The target was a HIRAN domain-containing protein from Macrococcus bohemicus.

Target sequence: MEGNIVTYVAYTNKHSENFDASINEHAKTYKRKKYDGKSKKQILSLLEDYTKIYRYNAIRTIQVKFELEPENEYDENAVRVLFRKRVIGYVPKEHSKMVHDLIRDNKNVKGTLVFSDAYYMTLDDYEELIEEKGDYYHTELYICVE

Starting minibinder sequence: NKELKFLFDFFYQFIDFVEFFAEEHFDEKEKAAFEKILDKAVDELQGAKSNEEAIEEAFFSFLSDLKSKFPDFFEEIQKRFKKNQRSESELEQ

Modelled complex:
Amino acid sequence: MEGNIVTYVAYTNKHSENFDASINEHAKTYKRKKYDGKSKKQILSLLEDYTKIYRYNAIRTIQVKFELEPENEYDENAVRVLFRKRVIGYVPKEHSKMVHDLIRDNKNVKGTLVFSDAYYMTLDDYEELIEEKGDYYHTELYICVE
Amino acid sequence: NKELKFLFDFFYQFIDFVEFFAEEHFDEKEKAAFEKILDKAVDELQGAKSNEEAIEEAFFSFLSDLKSKFPDFFEEIQKRFKKNQRSESELEQ
């Protein structure tokens, strides 16, 4: 596990349709219930202590692959992150060259993704329970070479 | 219970591990058969909850189903998992 990069997935908000599709596929495959199957009463109780209750929270998976994007006008070292075959964002700029060079050199680069859904429940201004879609997905991305 | 959560999470991560390699290796008919094995494993894990014996039985059943239906794939998974375990053990040292 030496040489592990601990980072996140950049630009997930630009790929929300793909990320939502892969999350739904994961949830269906692994029979994950929205909000862990909690009732409205249970979610309201949690909202006494938390601002937001995420639909899927801190889900770990290795269904992650990387693709080089040499044609990228902004970063020739850009590396796409795929979750269940769909592009969900990029390796952050501060790590992109290292990860790019490892893949170019045919190293076995693997990723582990921990994600939370962008959808969450919260209280509106009238203290009524609503579901909203946030601006981005909370992600942790662990990159290592085998 | 911390130990039971670890066992549950381990089996879950192992299923995720197996699915990762299955996606690259099976045609459409094989994927359908694999999906039934995977679906059964997920059902059994979810039904086992915090019962250690039930979690272990579900894990063994999953391995048995894979070995029976996809013996060559099962052998590949064993190789990849053993390599993964060696790396983890070396880090623990």
């Amino acid at each position: 596990m030496e040489g592990n990069i601990v980072t996140y997935v950049a630009y997930t908000n630009k790929h929300s349709e793909n990320f939502d599709a892969s999350i739904n596929e994961h949830a269906k495959t692994y029979k994950r219930k929205k909000y862990d199957g909690k009732s409205k009463k249970q979610i309201l109780s949690l909202l006494e202590d938390y601002t937001k209750i995420y639909r899927y929270n801190a889900i770990r998976t290795i269904q992650v692959k990387f693709e080089l994007e040499p044609e990228n006008e902004y970063d020739e070292n850009a590396v796409r992150v795929l979750f269940r075959k769909r592009v969900i964002g990029y390796v952050p700029k501060e790590h992109s060259k290292m990860v790019h060079d490892l893949i170019r050199d045919n190293k076995n680069v693997k990723g582990t993704l921990v994600f939370s859904d962008a959808y969450y429940m919260t209280l509106d201004d009238y203290e009524e329970l609503i579901e909203e879609k946030g601006d981005y997905y909370h992600t942790e991305l662990y990159i290592c070479v085998e | 219970n911390k130990e039971l959560k670890f066992l549950f999470d381990f089996f879950y991560q192992f299923i995720d591990f197996v699915e990762f390699f299955a996606e690259e290796h099976f045609d459409e008919k094989e994927k359908a058969a694999f999906e039934k094995i995977l679906d059964k494993a997920v059902d059994e894990l979810q039904g086992a909850k915090s019962n250690e014996e039930a979690i272990e039985e579900a894990f063994f059943s999953f391995l048995s189903d894979l070995k029976s239906k996809f013996p060559d794939f099962f052998e590949e998974i064993q190789k990849r998992f053993k390599k993964n375990q060696r790396s983890e053990s070396e880090l623990e040292q």

No binding was measured; every structure and outcome described here is a computed prediction.

Round 1 introduced Q13F/E88L into the binder. Q13 had rested against target R60, while E88 had no lasting contact. Following these edits, the binder was predicted to bind far more tightly, and it became the working design. F13 spread across target R60, T61, I62 and T112, L88 met target T112 and Y142, and binder R80 gained a salt bridge to target E146. Covering these strands with nonpolar side chains probably helped, although neither edit was tested alone.

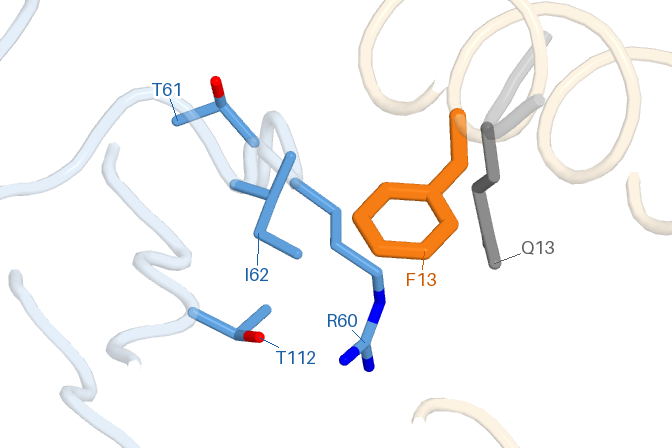
Q13F, with the old side chain in gray, the new one in orange, and target R60, T61, I62 and T112 in blue. Each close-up shows one of several predicted models, with close polar atoms joined by dashes; a bond that most other predictions lack is treated as absent in the text.

Round 2 tested E19R/F20H. E19 had hydrogen-bonded to target Y30 and paired with target R84; F20 had covered target I62, Q63 and K65. Given these edits, the variant was expected to fall far short of the working design in binding. It could not be placed reliably on the target. Repulsion between arginines, a more polar ring at position 20, or both may have been responsible.

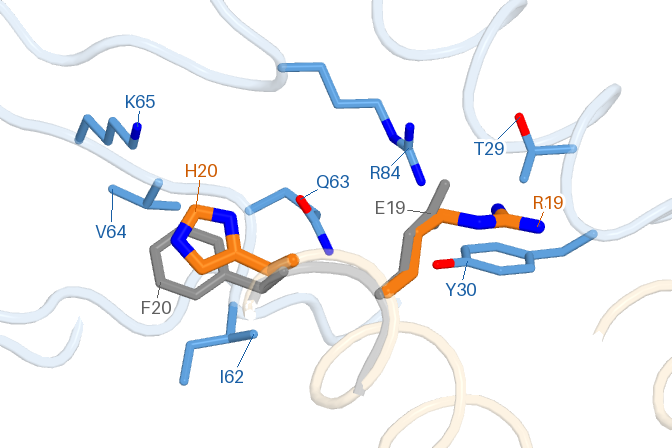
E19R/F20H overlaid on the earlier pose, with target Y30, I62, Q63, K65 and R84.

Round 3 combined F13M/E19R/E24D. F13 had lain across target R60 to I62 and T112, E19 had engaged target Y30 and R84, and E24 had paired with target K65. The combination was likely to be highly detrimental to binding, and no dependable complex emerged. The recurrence of E19R cast suspicion on positive charge there, without isolating it.

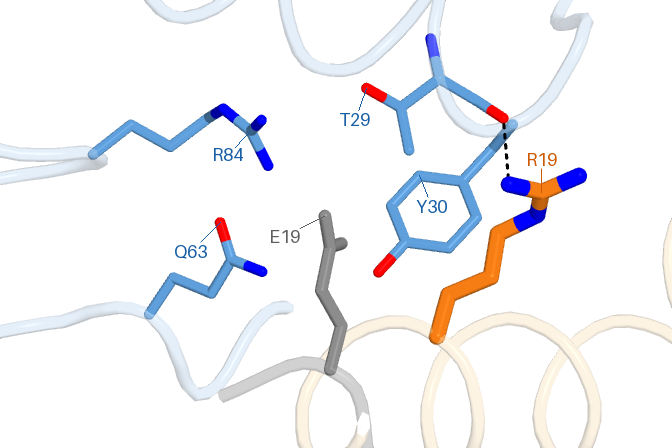
E19R beside target T29, Y30, Q63 and R84.

Round 4 made L91N/E92M. L91 had touched target N4, V6 and Y142, while E92 had paired with target R60 and leaned on Y142. The predicted effect on binding was unfavorable. N91 lost target V6, M92 only grazed target R60, and binder F13 lost target T61. Reduced nonpolar contact and the missing salt bridge were both plausible causes.

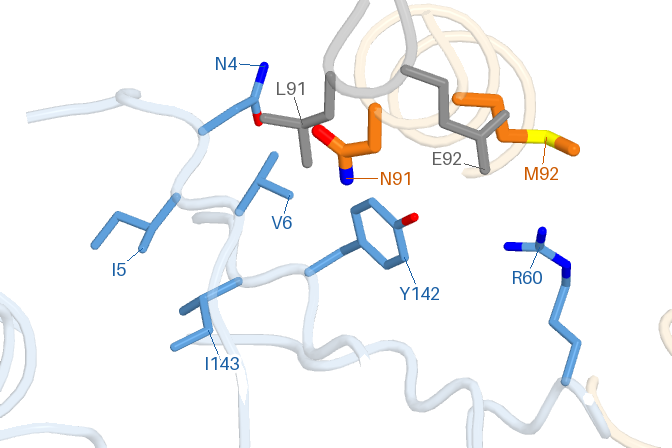
L91N/E92M with target N4, V6, R60 and Y142.

Round 5 applied L91M alone to the leucine lying against target N4, V6 and Y142. Following this edit, modelled binding was much tighter, and M91 was carried forward. Methionine kept those partners and added target I143 and C144, probably because its longer, flexible side chain reached farther along the strand while remaining nonpolar.

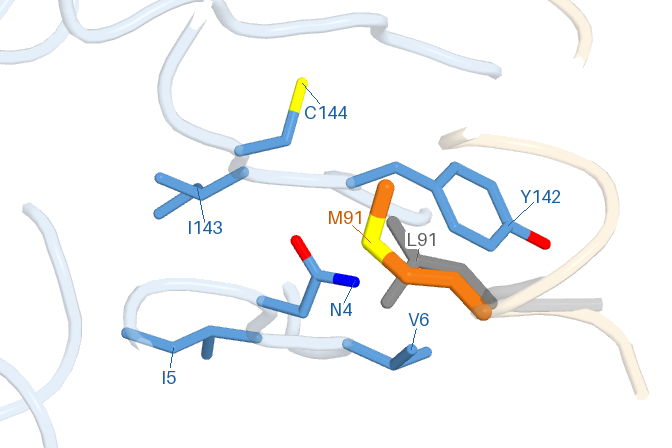
L91M with target N4, V6, Y142, I143 and C144.

Round 6 tested Y12R/Q85E. Y12 had contacted target Y30 and R32 and hydrogen-bonded to the Y30 backbone; Q85 had no regular partner. The variant was expected to trail the working design by a wide margin. R12 lost Y30 and sat against the like-charged R32, while E85 remained free. Binder Q46 shifted from target K31 to the Y30 backbone, and binder L88 lost target T112. Repulsion or lost packing may have contributed, but the edits could not be separated.

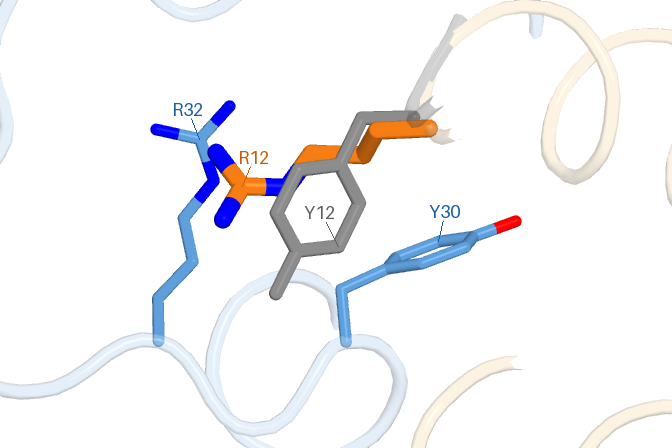
Y12R beside target Y30 and R32.

Round 7 combined Y12R/Q46N/N84H. Y12 had engaged target Y30 and R32, Q46 had touched target K31, and N84 had only brushed target I62 and T112. The set was likely to benefit binding, and all three edits were kept. H84 lay against target I62 and E146 and hydrogen-bonded to T112 and E146, although binder R80 lost its salt bridge. N46 bonded to the target Y30 backbone, and R12 again faced target R32. The histidine ring, able both to pack and to hydrogen-bond, may have outweighed any cost of R12, but no edit was isolated.

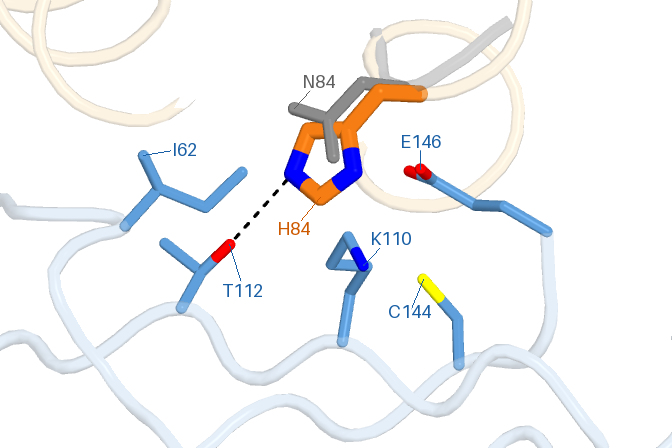
N84H with target I62, K110, T112 and E146.

Round 8 made F17L, at a residue that had rested on target I62. The computed verdict on binding was strongly unfavorable. L17 still touched I62, but packing was lost between binder H84 and target E146 and between binder E92 and target Y142. The larger ring may have helped position the binder's fourth helix, which carries both residues.

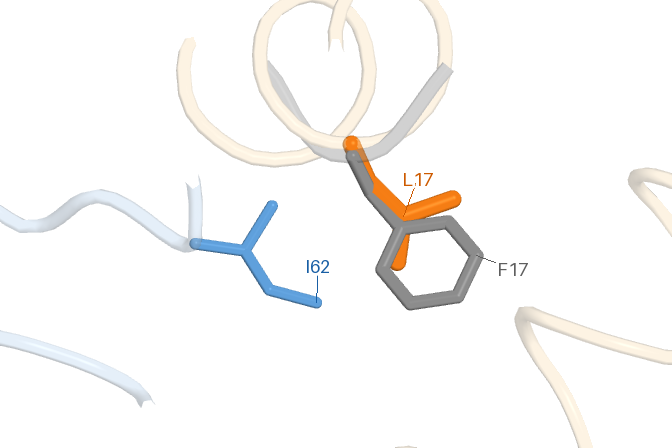
F17L beside target I62.

Round 9 tested E19L/D39E/E90L. E19 had bonded to target Y30 and R84, D39 had paired with target K31, and E90 had skimmed target M1 and N4. Following these edits, the binder was predicted to bind about as tightly as the working design, which was retained. L19 and L90 made only glancing contacts, and E39 kept the salt bridge and added packing on K31. The bonds of E19 appeared dispensable, or their loss was offset.

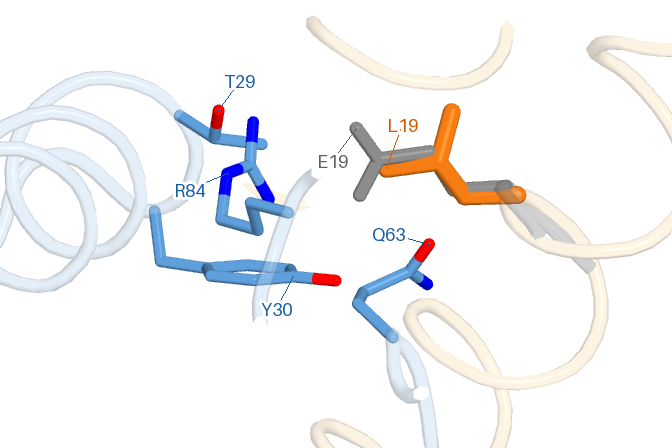
E19L with target T29, Y30, Q63 and R84.

Round 10 introduced E19Y/D43Q, replacing the partner of target Y30 and R84 and an aspartate paired with target K31. Given these edits, binding was expected to fall well below that of the working design. Y19 made little contact, Q43 touched K31 without a salt bridge, and binder D39 lost its own bridge to that lysine. Since round 9 had tolerated losing E19, the unpaired lysine was a plausible cause, though the bulk of tyrosine could not be excluded.

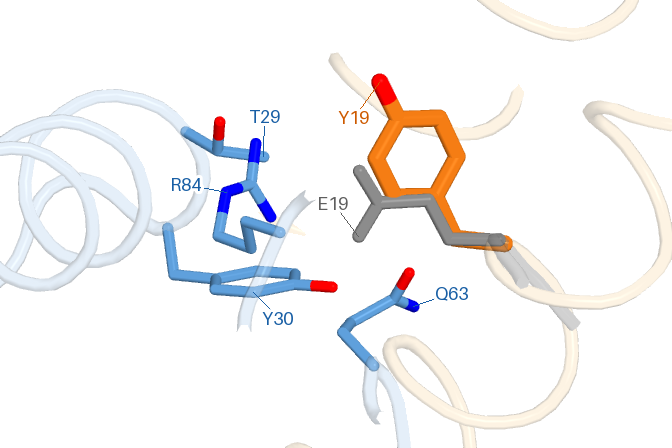
E19Y with target T29, Y30, Q63 and R84.

Round 11 combined R12N/D16E/F20A. R12 had adjoined target R32, D16 had hydrogen-bonded to target Y30, T61, I62 and Q63, and F20 had covered target I62, Q63, K65 and K110. The edits were likely to be very damaging to binding, and the model gave no trustworthy placement. A longer acid may have disrupted the hydrogen bonds, while alanine could replace little of the ring's surface.

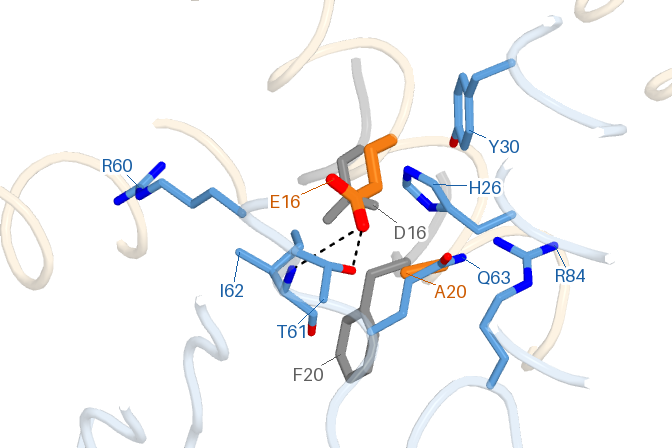
D16E/F20A with target Y30, T61, I62 and Q63.

Round 12 made I15L, where isoleucine had leaned on target Y30. The predicted effect on binding was neutral, and the working design was unchanged. L15 kept that contact and added a hydrogen bond to Y30 through its backbone. The two similarly sized side chains seemed interchangeable.

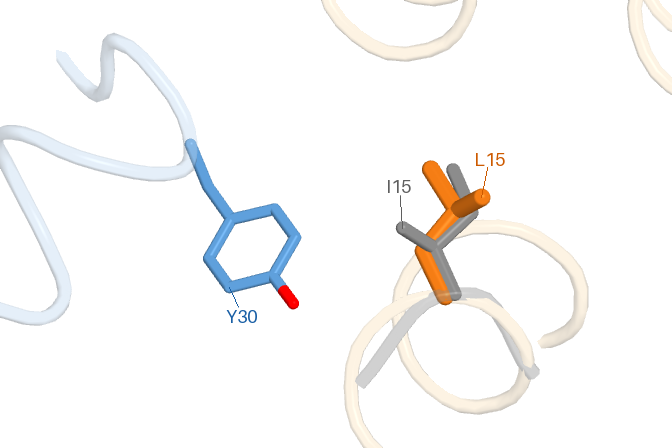
I15L beside target Y30.

Round 13 tested V42W, at a valine set against target Y30 and K31. Following this edit, the binder was predicted to bind far less tightly. W42 kept both neighbors, but binder D16 rearranged its bonding to Y30 and binder E92 lost target Y142. The bulky ring probably crowded the site and shifted the binder.

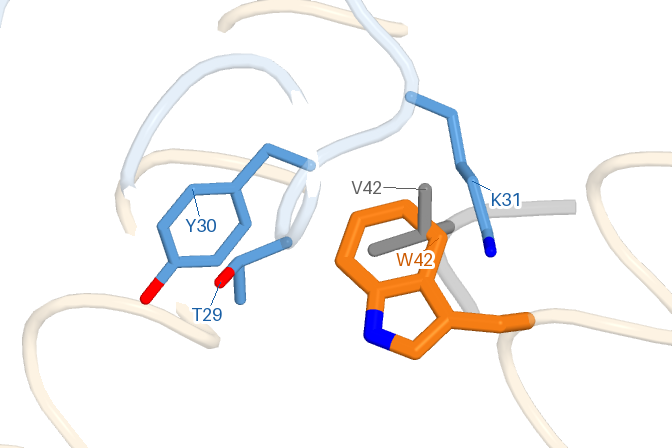
V42W with target T29, Y30 and K31.

Round 14 introduced F17A/E24M. F17 had contacted target I62, and E24 had formed a salt bridge with target K65. The variant was expected to bind far more weakly than the working design, and its position on the target was uncertain. This agreed with round 8 in suggesting a need for bulk at position 17, although removing the acid may also have mattered.

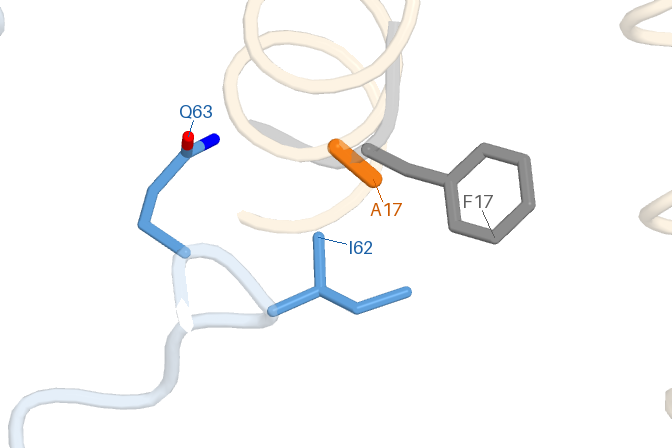
F17A overlaid on the earlier pose, with target I62 and Q63.

Round 15 applied V42K to the valine next to target Y30 and K31. The edit was likely to be severely detrimental to binding. No reliable bound arrangement was found, perhaps because a long, positive side chain had been placed beside the target's own lysine.

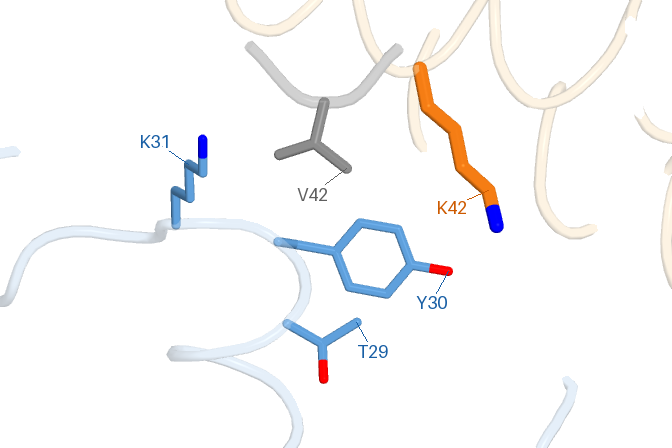
V42K with target T29, Y30 and K31.

Round 16 combined F10Q/I15L. F10 had no persistent target contact, and I15 had touched target Y30. The computed verdict on binding was favorable, and both edits entered the working design. L15 behaved as in round 12, while Q10 found no steady partner. Because I15L alone had been neutral, the gain seemed to require F10Q, but the contacts did not explain it.

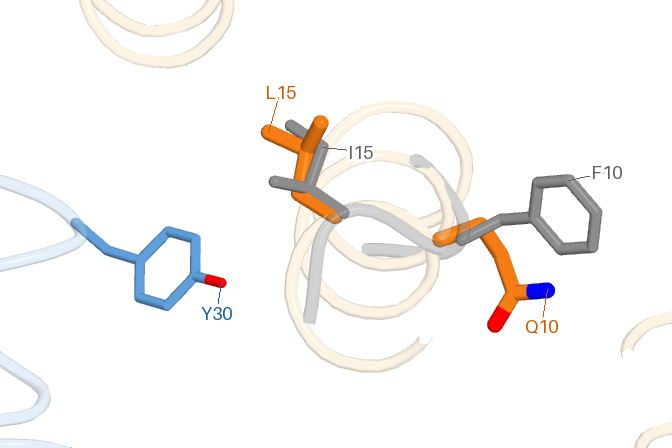
F10Q/I15L with target Y30.

Round 17 made S87M, at a serine adjoining target C144. Following this edit, modelled binding was about as tight as before, and serine was retained. M87 still touched C144, but binder M91 lost target V6 and I143, and binder H84 no longer lay against target E146. Any gain from the larger side chain may have been cancelled by these losses.

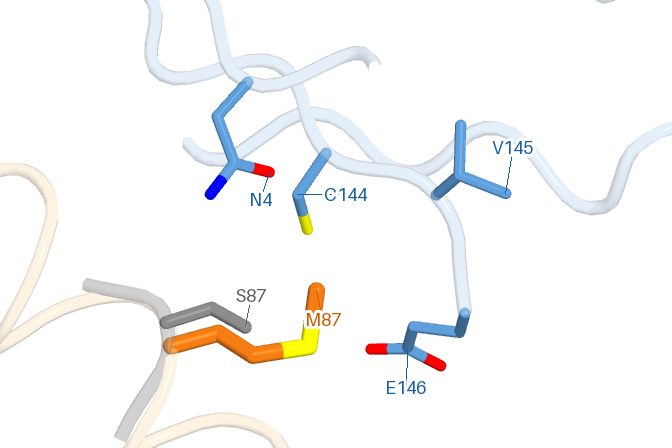
S87M with target N4, C144, V145 and E146.

Round 18 tested F20M, replacing the ring that spanned target I62, Q63, K65 and K110. Given this edit, the variant was expected to fall short of the working design in binding. M20 held I62 and Q63 but reached neither lysine, suggesting that a broad aromatic face covered this patch better.

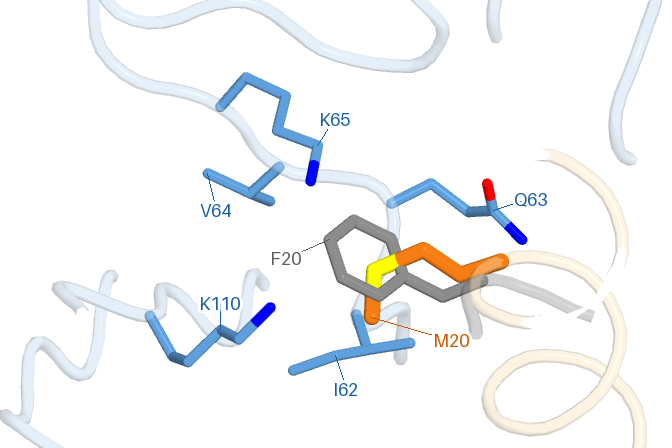
F20M with target I62, Q63, K65 and K110.

Round 19 introduced V42I/M91H. V42 had touched target Y30 and K31, and M91 had contacted target N4, V6 and Y142 to C144. The pair was likely to be detrimental to binding. I42 added target T29, whereas H91 had no stable contact, and binder H84 and L88 lost interactions with target T112. A loosened fourth helix was the likelier cause, though neither edit was tested alone.

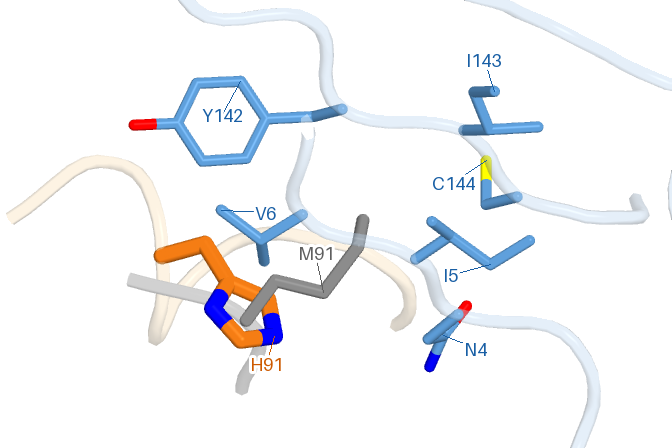
M91H with target N4, V6, Y142, I143 and C144.

The best design overall came from round 16. It carried F10Q/Y12R/Q13F/I15L/Q46N/N84H/E88L/L91M, had a confidently modelled interface, and was predicted to bind far better than the starting design.

Final sequence: NKELKFLFDQFRFFLDFVEFFAEEHFDEKEKAAFEKILDKAVDELNGAKSNEEAIEEAFFSFLSDLKSKFPDFFEEIQKRFKKHQRSLSEMEQ

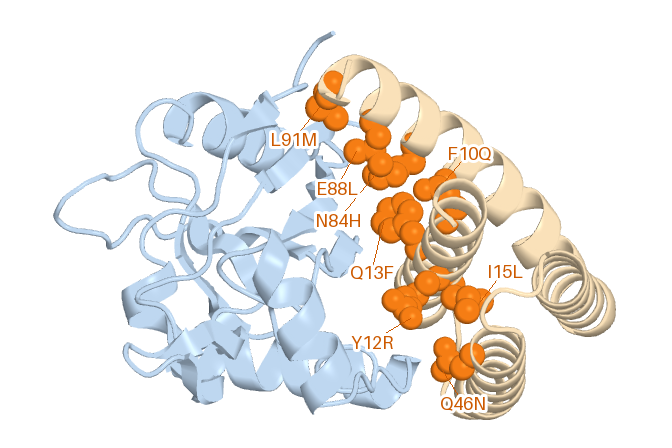
The final complex, with the target in pale blue, the binder in pale orange, and side chains that differ from the start as orange spheres.

The predictions favored a binder that covered the target strands around I62 with phenylalanines at positions 13, 17 and 20, beside a short, hydrogen-bonding aspartate at 16. Single edits supported F17 and F20, whereas F13 and D16 were changed only in combination. On the binder's fourth helix, the clearest preference was for methionine at 91, reaching target V6 and Y142 to C144. Nonpolar L88 and hydrogen-bonding H84, both next to target T112, arrived in favorable combinations.

Around target Y30 and K31, the predictions favored modest nonpolar side chains, with leucine or isoleucine at binder position 15 and valine at 42, together with acids at 39 and 43 to pair with the lysine. They disfavored tryptophan or lysine at 42 and smaller side chains at 17 and 20. With less certainty, because other edits accompanied them, they also disfavored polar residues at 91, loss of the acid at 43 or 92, and arginine at 19, close to target R84.